Interviewer: What surface does the binder cover?

Designer: A mostly helical face of a DUF5678 domain-containing protein from Candidatus Curtissbacteria, along with a short strand and the tail of the chain. The binder is a nanobody. Every structure and effect here is a prediction, and no binding measurement lies behind any of them.

Interviewer: The target reads: MVENARQRAMESFRQFEKDCDFRNAHLDEWHQEHGHQWVAVFQEELVATAGSKQKLYEELEVKGISKKEAVRAKLGVPRTIPH

The starting nanobody, numbered sequentially and not by an antibody scheme, reads: QVQLQESGGGLVQAGGSLRLSCAASGINVSSSYWAWYRQTPGKQRERIAIISSGGITDYVDSVKGRFTISRDDAKNTMYLQMNSLIPEDTAVYYCNLAPISDDDNGEFWGRGTQVTVSS

This is the structural model for those sequences.
Amino acid sequence: MVENARQRAMESFRQFEKDCDFRNAHLDEWHQEHGHQWVAVFQEELVATAGSKQKLYEELEVKGISKKEAVRAKLGVPRTIPH
Amino acid sequence: QVQLQESGGGLVQAGGSLRLSCAASGINVSSSYWAWYRQTPGKQRERIAIISSGGITDYVDSVKGRFTISRDDAKNTMYLQMNSLIPEDTAVYYCNLAPISDDDNGEFWGRGTQVTVSS
């Protein structure tokens, strides 16, 4: 049971890392296309854009995606990410 | 506003030990992943240790058995105990907080702390 829980936790974190990398690689493109909207990434795919955080969460819920499992960002906000 | 501050870096002889701390403010850390990364000049940043909200840890092979990550959620602080240090451990060490709460969905980074291991 402990090893299975560890395996699931590490797999979830690896997907989170991949989703963060996907988001970070596309932020400039999305900012040009969508302005200052909110975006959500799930399983290395842009799955939602919305004008507010609340609307983004509503779209994720409709799609059956937990907001806790999606990597989210507001476009056009400076980010500090060590290269 | 979320702020992360690393401390405990410095110069140490090979075979020695250091304990790094990362204190978080402006966020509830109890449902977050914490990680330590390190970076040497001219190389990509490497994640060396991670701890889940439930206390599950993982390490890259190069530090297993020598480094121990831990967390104290009551103090909003994560630690990295570094033992048996070798010159190859010389790097800037960064803490990383990846929240899974509704309050902020970004990933957060400290400014980094230099660790230098002399032979």

What does p.Asp58Leu do in CDR2?

Designer: Computed binding goes down. The mutation swaps a negative charge for a hydrophobic side chain, but neither design settles into a reliable pose, so contacts cannot explain the result.

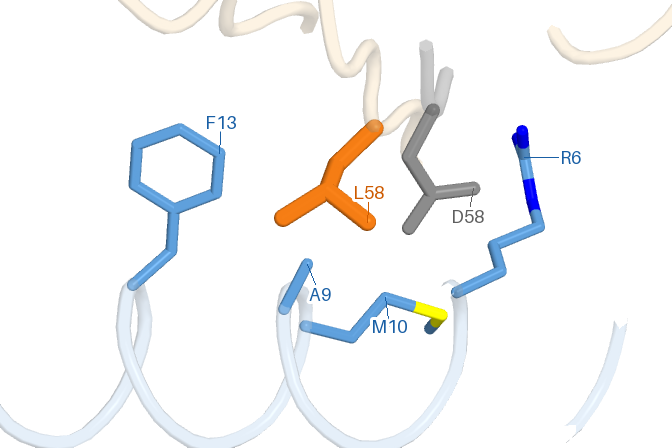
The p.Asp58Leu site near the target's Arg6, Ala9, Met10 and Phe13, with the old side chain gray, the new one orange and target residues blue. The close-ups each come from a single predicted structure, whose polar contacts are dashed; the description keeps to bonds found in a majority of the models.

Interviewer: And p.Tyr33Gly, in CDR1?

Designer: A predicted loss. Glycine removes the aromatic ring and loosens the backbone, though with the binder's placement uncertain, I cannot say which matters.

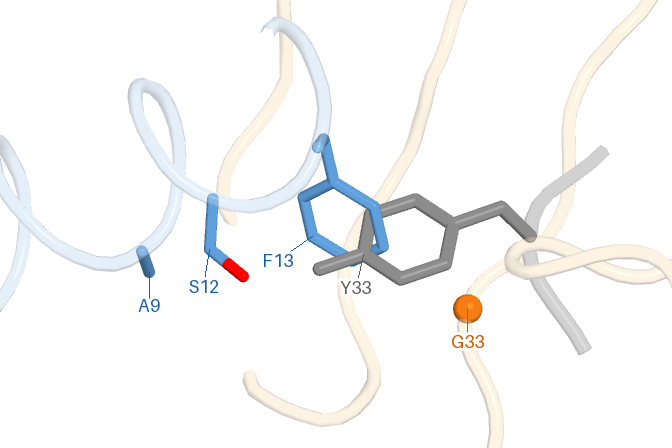
The p.Tyr33Gly mutation beside the target's Ala9, Ser12 and Phe13.

Interviewer: What about p.Tyr33Val?

Designer: Computed binding goes down here too, again without a dependable pose. A small hydrophobic side chain apparently cannot stand in for the ring.

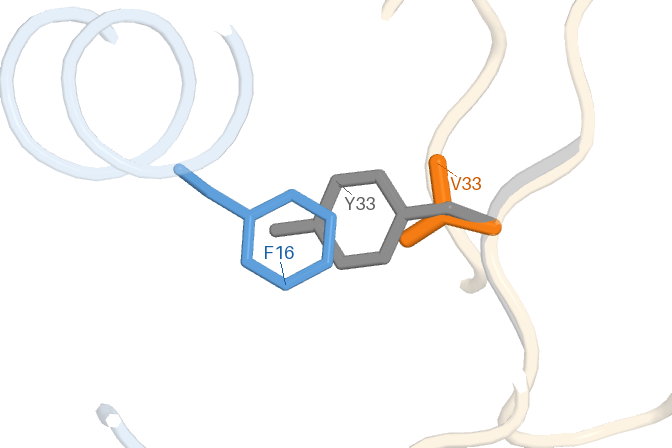
The p.Tyr33Val mutation near the target's Phe16, with the old binder laid onto the new pose.

Interviewer: How does p.Asn105Lys fare in CDR3?

Designer: It brings a predicted loss. A short, neutral amide becomes a long, positive side chain, but the pose is too uncertain to interpret. The starting sequence remains the working design.

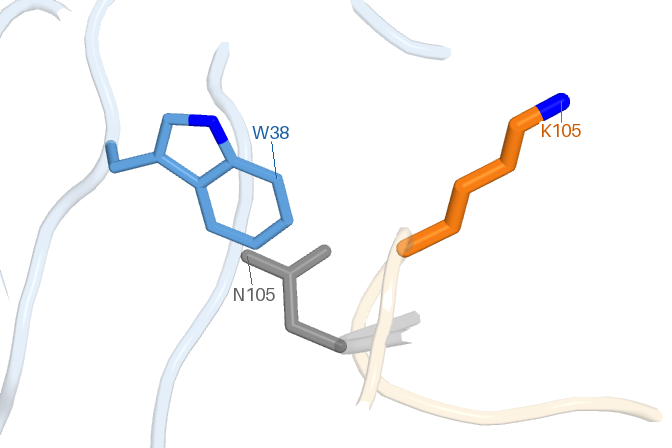
The p.Asn105Lys mutation near the target's Trp38, with the old binder laid onto the new pose.

Interviewer: What happens with p.Ile50Leu, in CDR2?

Designer: Computed binding goes up. A well-defined pose appears, with Leu50 resting against the target's Phe13. Leucine branches farther from the backbone than isoleucine, which may fit that ring better. This becomes the working design.

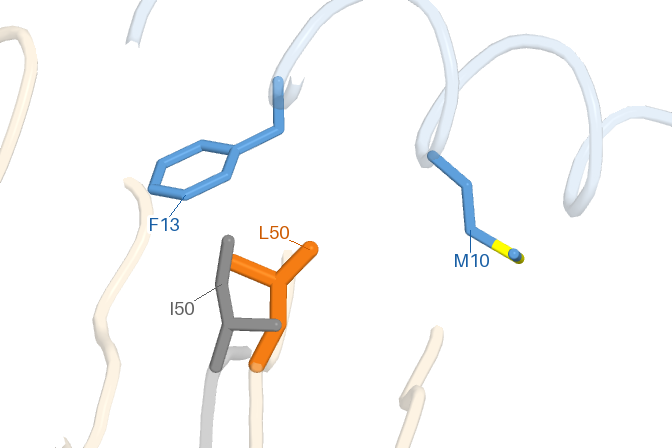
The p.Ile50Leu mutation beside the target's Met10 and Phe13.

Interviewer: And p.Leu50Glu?

Designer: That is a large predicted loss. Where leucine meets the target's Phe13, glutamate leaves no trustworthy pose. Burying a charge against a hydrophobic patch is probably too costly, so Leu50 stays.

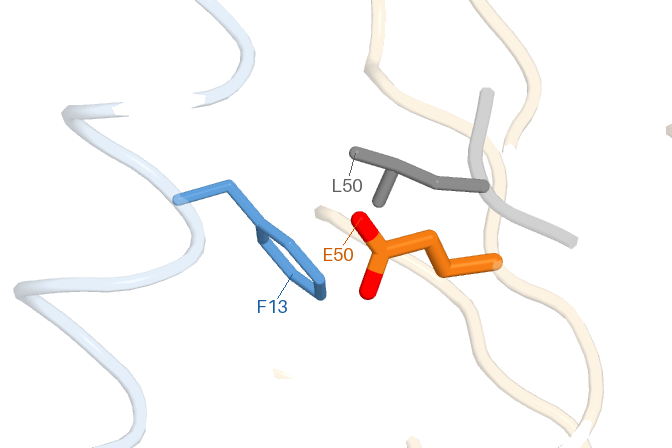
The p.Leu50Glu mutation next to the target's Phe13.

Interviewer: What does p.Asn105Ser do?

Designer: Computed binding goes down. In the working design, Asn105 hydrogen-bonds to the target's backbone at Ala70 and Arg72, lies against Arg72 and pairs with it backbone to backbone. With serine the pose becomes uncertain, perhaps because a short hydroxyl cannot reproduce the amide's bonds.

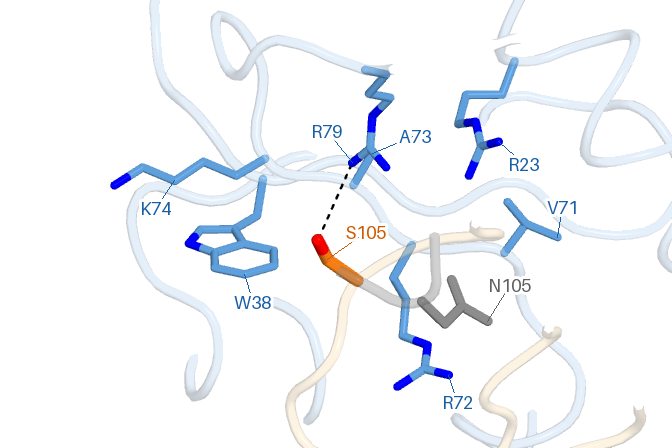
The p.Asn105Ser mutation among the target's Arg23, Val71, Arg72, Ala73 and their neighbours.

Interviewer: Next door, what about p.Gly106Asp?

Designer: The result is a large predicted gain. Glycine only grazes the target's Arg23, whereas aspartate forms salt bridges with both Arg23 and Arg79, likely anchoring CDR3.

The loop also adjusts. The binder's Asp103 gives up its salt bridge to the target's Lys53 and its packing against Lys53 and Trp38, but its backbone now hydrogen-bonds to Lys53 and Tyr57. Asn105 adds a bond to the backbone of the target's Lys68. Asp106 joins Leu50 in the working design.

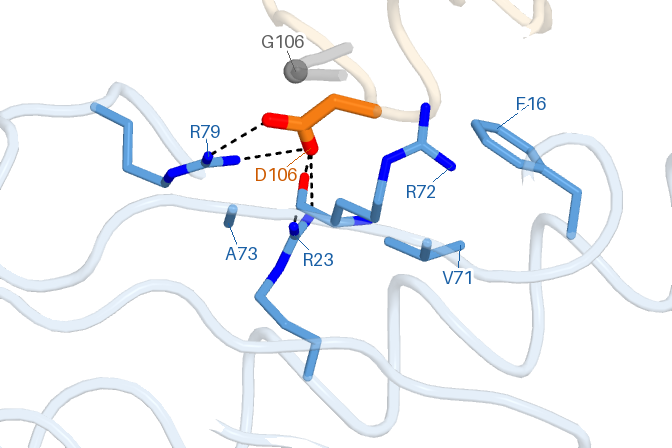
The p.Gly106Asp mutation with the target's Arg23, Arg79 and nearby residues.

Interviewer: How does p.Ser101Val fare in the same loop?

Designer: Computed binding goes down sharply. The backbone of Ser101 hydrogen-bonds to the target's Arg72, while Val101 bonds to Tyr57 instead and leans on Lys67 and Lys68. Other contacts appear, but the binder's Ile100 leaves the target's Phe16, Asp102 loses Arg72, and Gln39 loses His83. Valine seems to push the loop into a poorer arrangement.

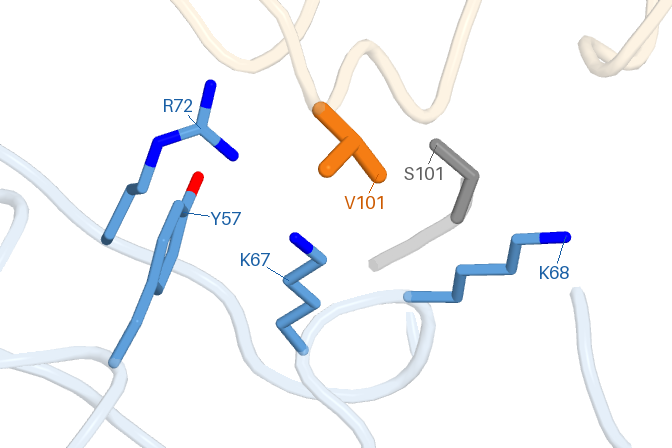
The p.Ser101Val mutation with the target's Tyr57, Lys67, Lys68 and Arg72, the old binder laid onto the new pose.

Interviewer: And p.Ile100Tyr?

Designer: A large predicted loss follows. Isoleucine sits against the target's Phe16, but tyrosine merely brushes Ser12 and Lys68. The bigger ring probably does not fit the space beside Phe16.

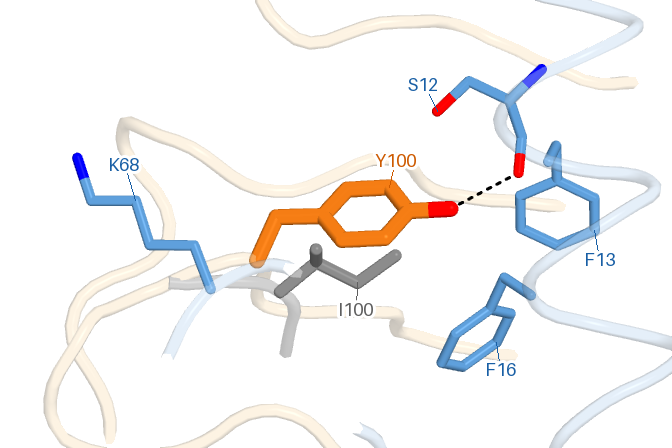
The p.Ile100Tyr mutation among the target's Ser12, Phe13, Phe16 and Lys68.

Interviewer: What comes of p.Asp106Glu?

Designer: Computed binding goes down a long way. Glutamate keeps the salt bridge to the target's Arg79 but loses Arg23, and the binder's Asn105 loses its backbone pairing with Arg72. The charge is the same, so the extra length presumably spoils the geometry.

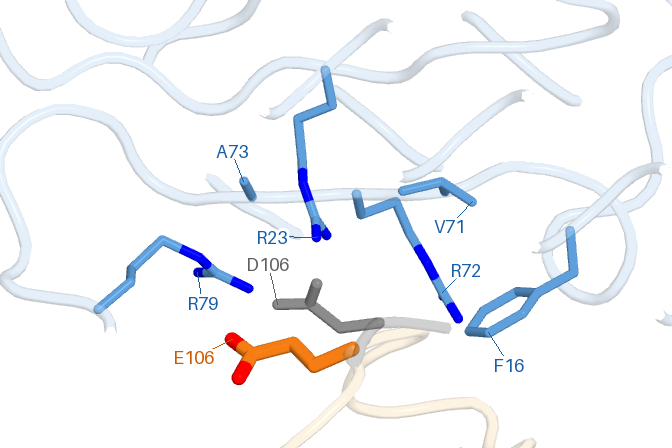
The p.Asp106Glu mutation with the target's Arg23, Arg72, Arg79 and surrounding residues.

Interviewer: Back in CDR1, what about p.Tyr33Trp?

Designer: Computed binding is essentially unchanged. Tryptophan keeps tyrosine's contact with the target's Phe13 and also reaches Ala9, while the binder's Asp102 loses its backbone bond to Arg72. Set beside glycine and valine, this suggests the position favors an aromatic ring. The working design keeps Tyr33.

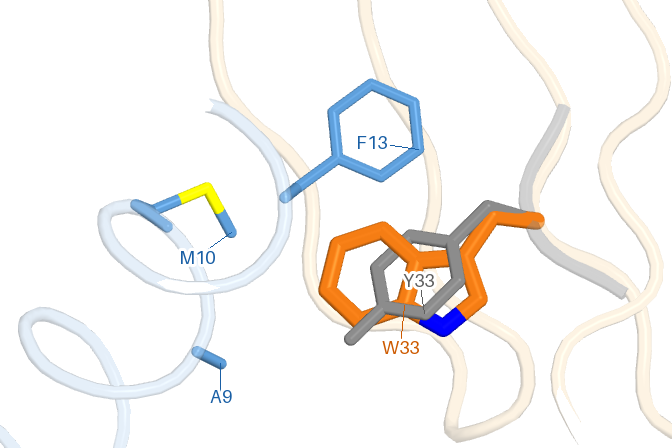
The p.Tyr33Trp mutation beside the target's Ala9, Met10 and Phe13.

Interviewer: What does p.Asp104Glu do in CDR3?

Designer: It gives a predicted gain. Either side chain makes only glancing contact with the target's Lys53 and Arg72, so the contacts do not explain it. A longer acid might sit more comfortably near those positive charges, but that is a guess. Glu104 enters the working design.

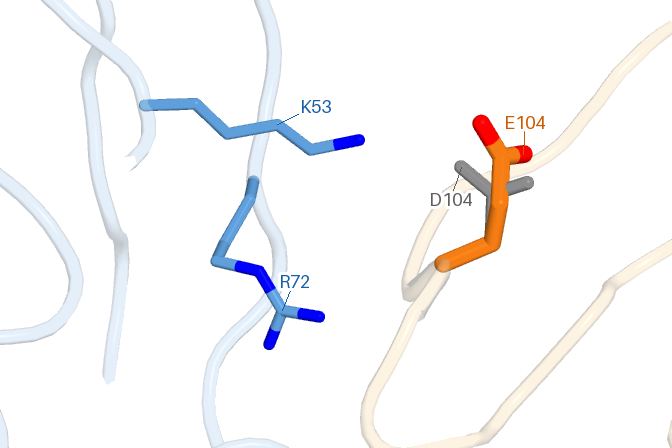
The p.Asp104Glu mutation near the target's Lys53 and Arg72.

Interviewer: And p.Asp58Val, in CDR2?

Designer: Computed binding goes down steeply. Asp58 forms a salt bridge with the target's Arg6 and touches Met10, whereas valine leaves the pose unresolved. Leucine also lacks the charge and also brings a predicted loss, so pairing with Arg6 probably matters.

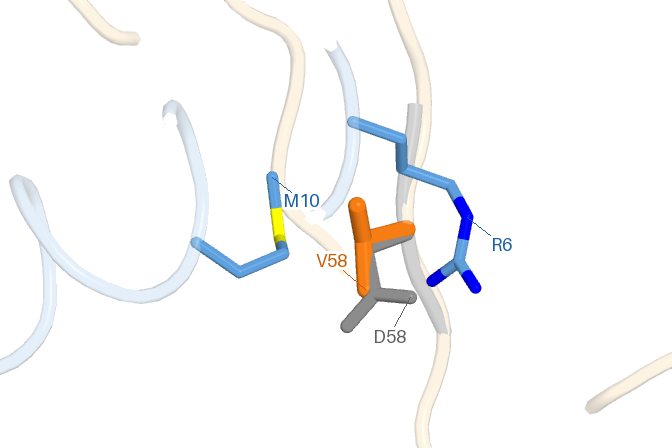
The p.Asp58Val mutation near the target's Arg6 and Met10, with the variant laid onto the earlier design's pose.

Interviewer: How about p.Asn105Trp?

Designer: There is a large predicted loss. Asn105 by now hydrogen-bonds to the target's backbone at Lys67, Lys68, Ala70 and Arg72, and nestles against Ala70 and Val71. Tryptophan lies on Ser12, Phe13 and Phe16 instead. The binder's Tyr37 gains packing against the target's Glu17, but Ile100 loses Phe16 and Asp103 loses its bond to Lys53. Given lysine and serine as well, the site seems to need asparagine's particular size and bonding pattern.

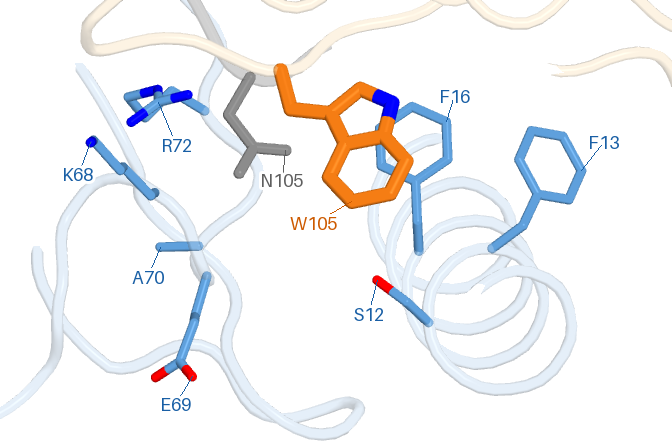
The p.Asn105Trp mutation with the target's Ser12, Phe13, Phe16, Lys68, Glu69, Ala70 and Arg72.

Interviewer: What happens with p.Asp106Asn?

Designer: Computed binding goes down heavily. A hydrogen bond to the target's Arg23 replaces the salt bridges to Arg23 and Arg79, and the binder's Asp103 loses its backbone bond to Lys53. Asparagine has aspartate's size and glutamate has its charge, so the position appears to need both.

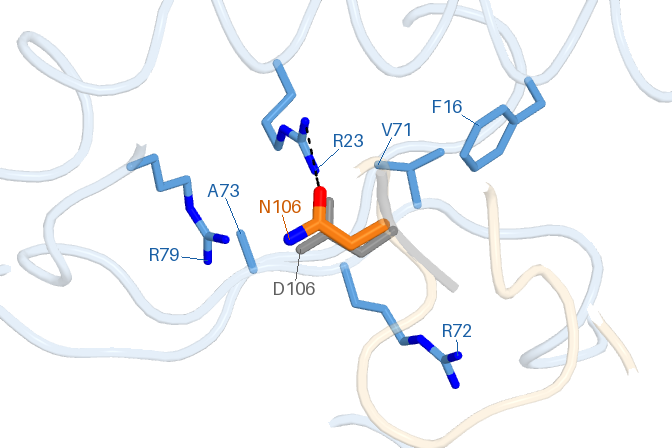
The p.Asp106Asn mutation with the target's Arg23, Arg79 and nearby residues.

Interviewer: And p.Ser101Glu?

Designer: It causes a large predicted loss. Serine's backbone bond to the target's Arg72 disappears, and glutamate scarcely reaches Lys68. The binder's Ala35 and Ala98 now meet the target's Phe13, which suggests a shifted fit. As with valine, a larger side chain seems to disturb the loop.

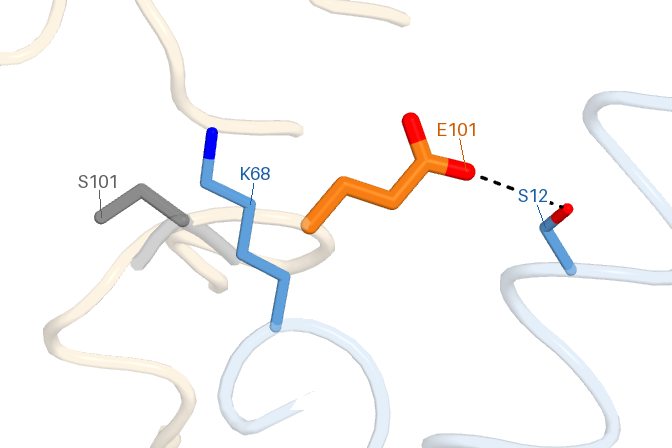
The p.Ser101Glu mutation near the target's Ser12 and Lys68.

Interviewer: Which design comes out best overall?

Designer: The one carrying p.Ile50Leu, p.Gly106Asp and p.Asp104Glu, with a large predicted gain over the start and a confidently modelled interface. Its sequence is: QVQLQESGGGLVQAGGSLRLSCAASGINVSSSYWAWYRQTPGKQRERIALISSGGITDYVDSVKGRFTISRDDAKNTMYLQMNSLIPEDTAVYYCNLAPISDDENDEFWGRGTQVTVSS

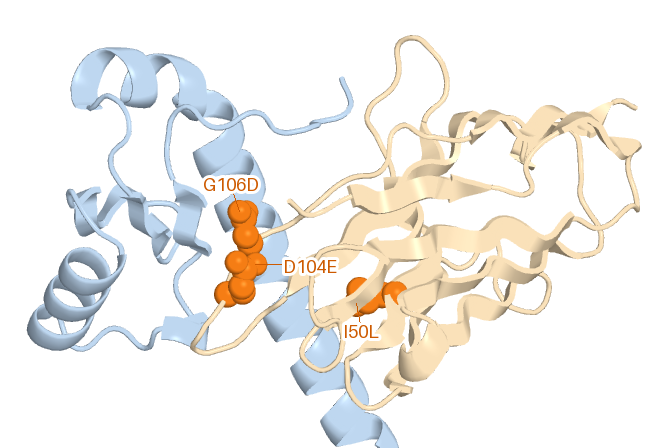
The whole final complex, with the target pale blue, the binder pale orange and the side chains that differ from the start as orange spheres.

Interviewer: So what does this target want from a binder?

Designer: The predictions favor well-fitted hydrophobic cover for its helix: Leu50 against the target's Met10 and Phe13, an aromatic at binder position 33 against Phe13, and Ile100 against Phe16. They favor acids facing its arginines, with Asp58 at the target's Arg6 and Asp106 between Arg23 and Arg79. In CDR3 they also prefer a small Ser101, glutamate over aspartate at 104, and Asn105 bonding to the target's backbone.

Other modelled contacts are untested by mutation. The binder's Glu107 pairs with the target's Arg23, its Tyr37 and Arg47 engage Glu17, and its Gln39, Arg45, Tyr94 and Trp109 hold the target's tail.

The predictions argue against a charge at binder position 50, a small side chain at 33, hydrophobic replacements at 58, extra bulk at 100 or 101, replacing Asn105, and lengthening or neutralizing Asp106.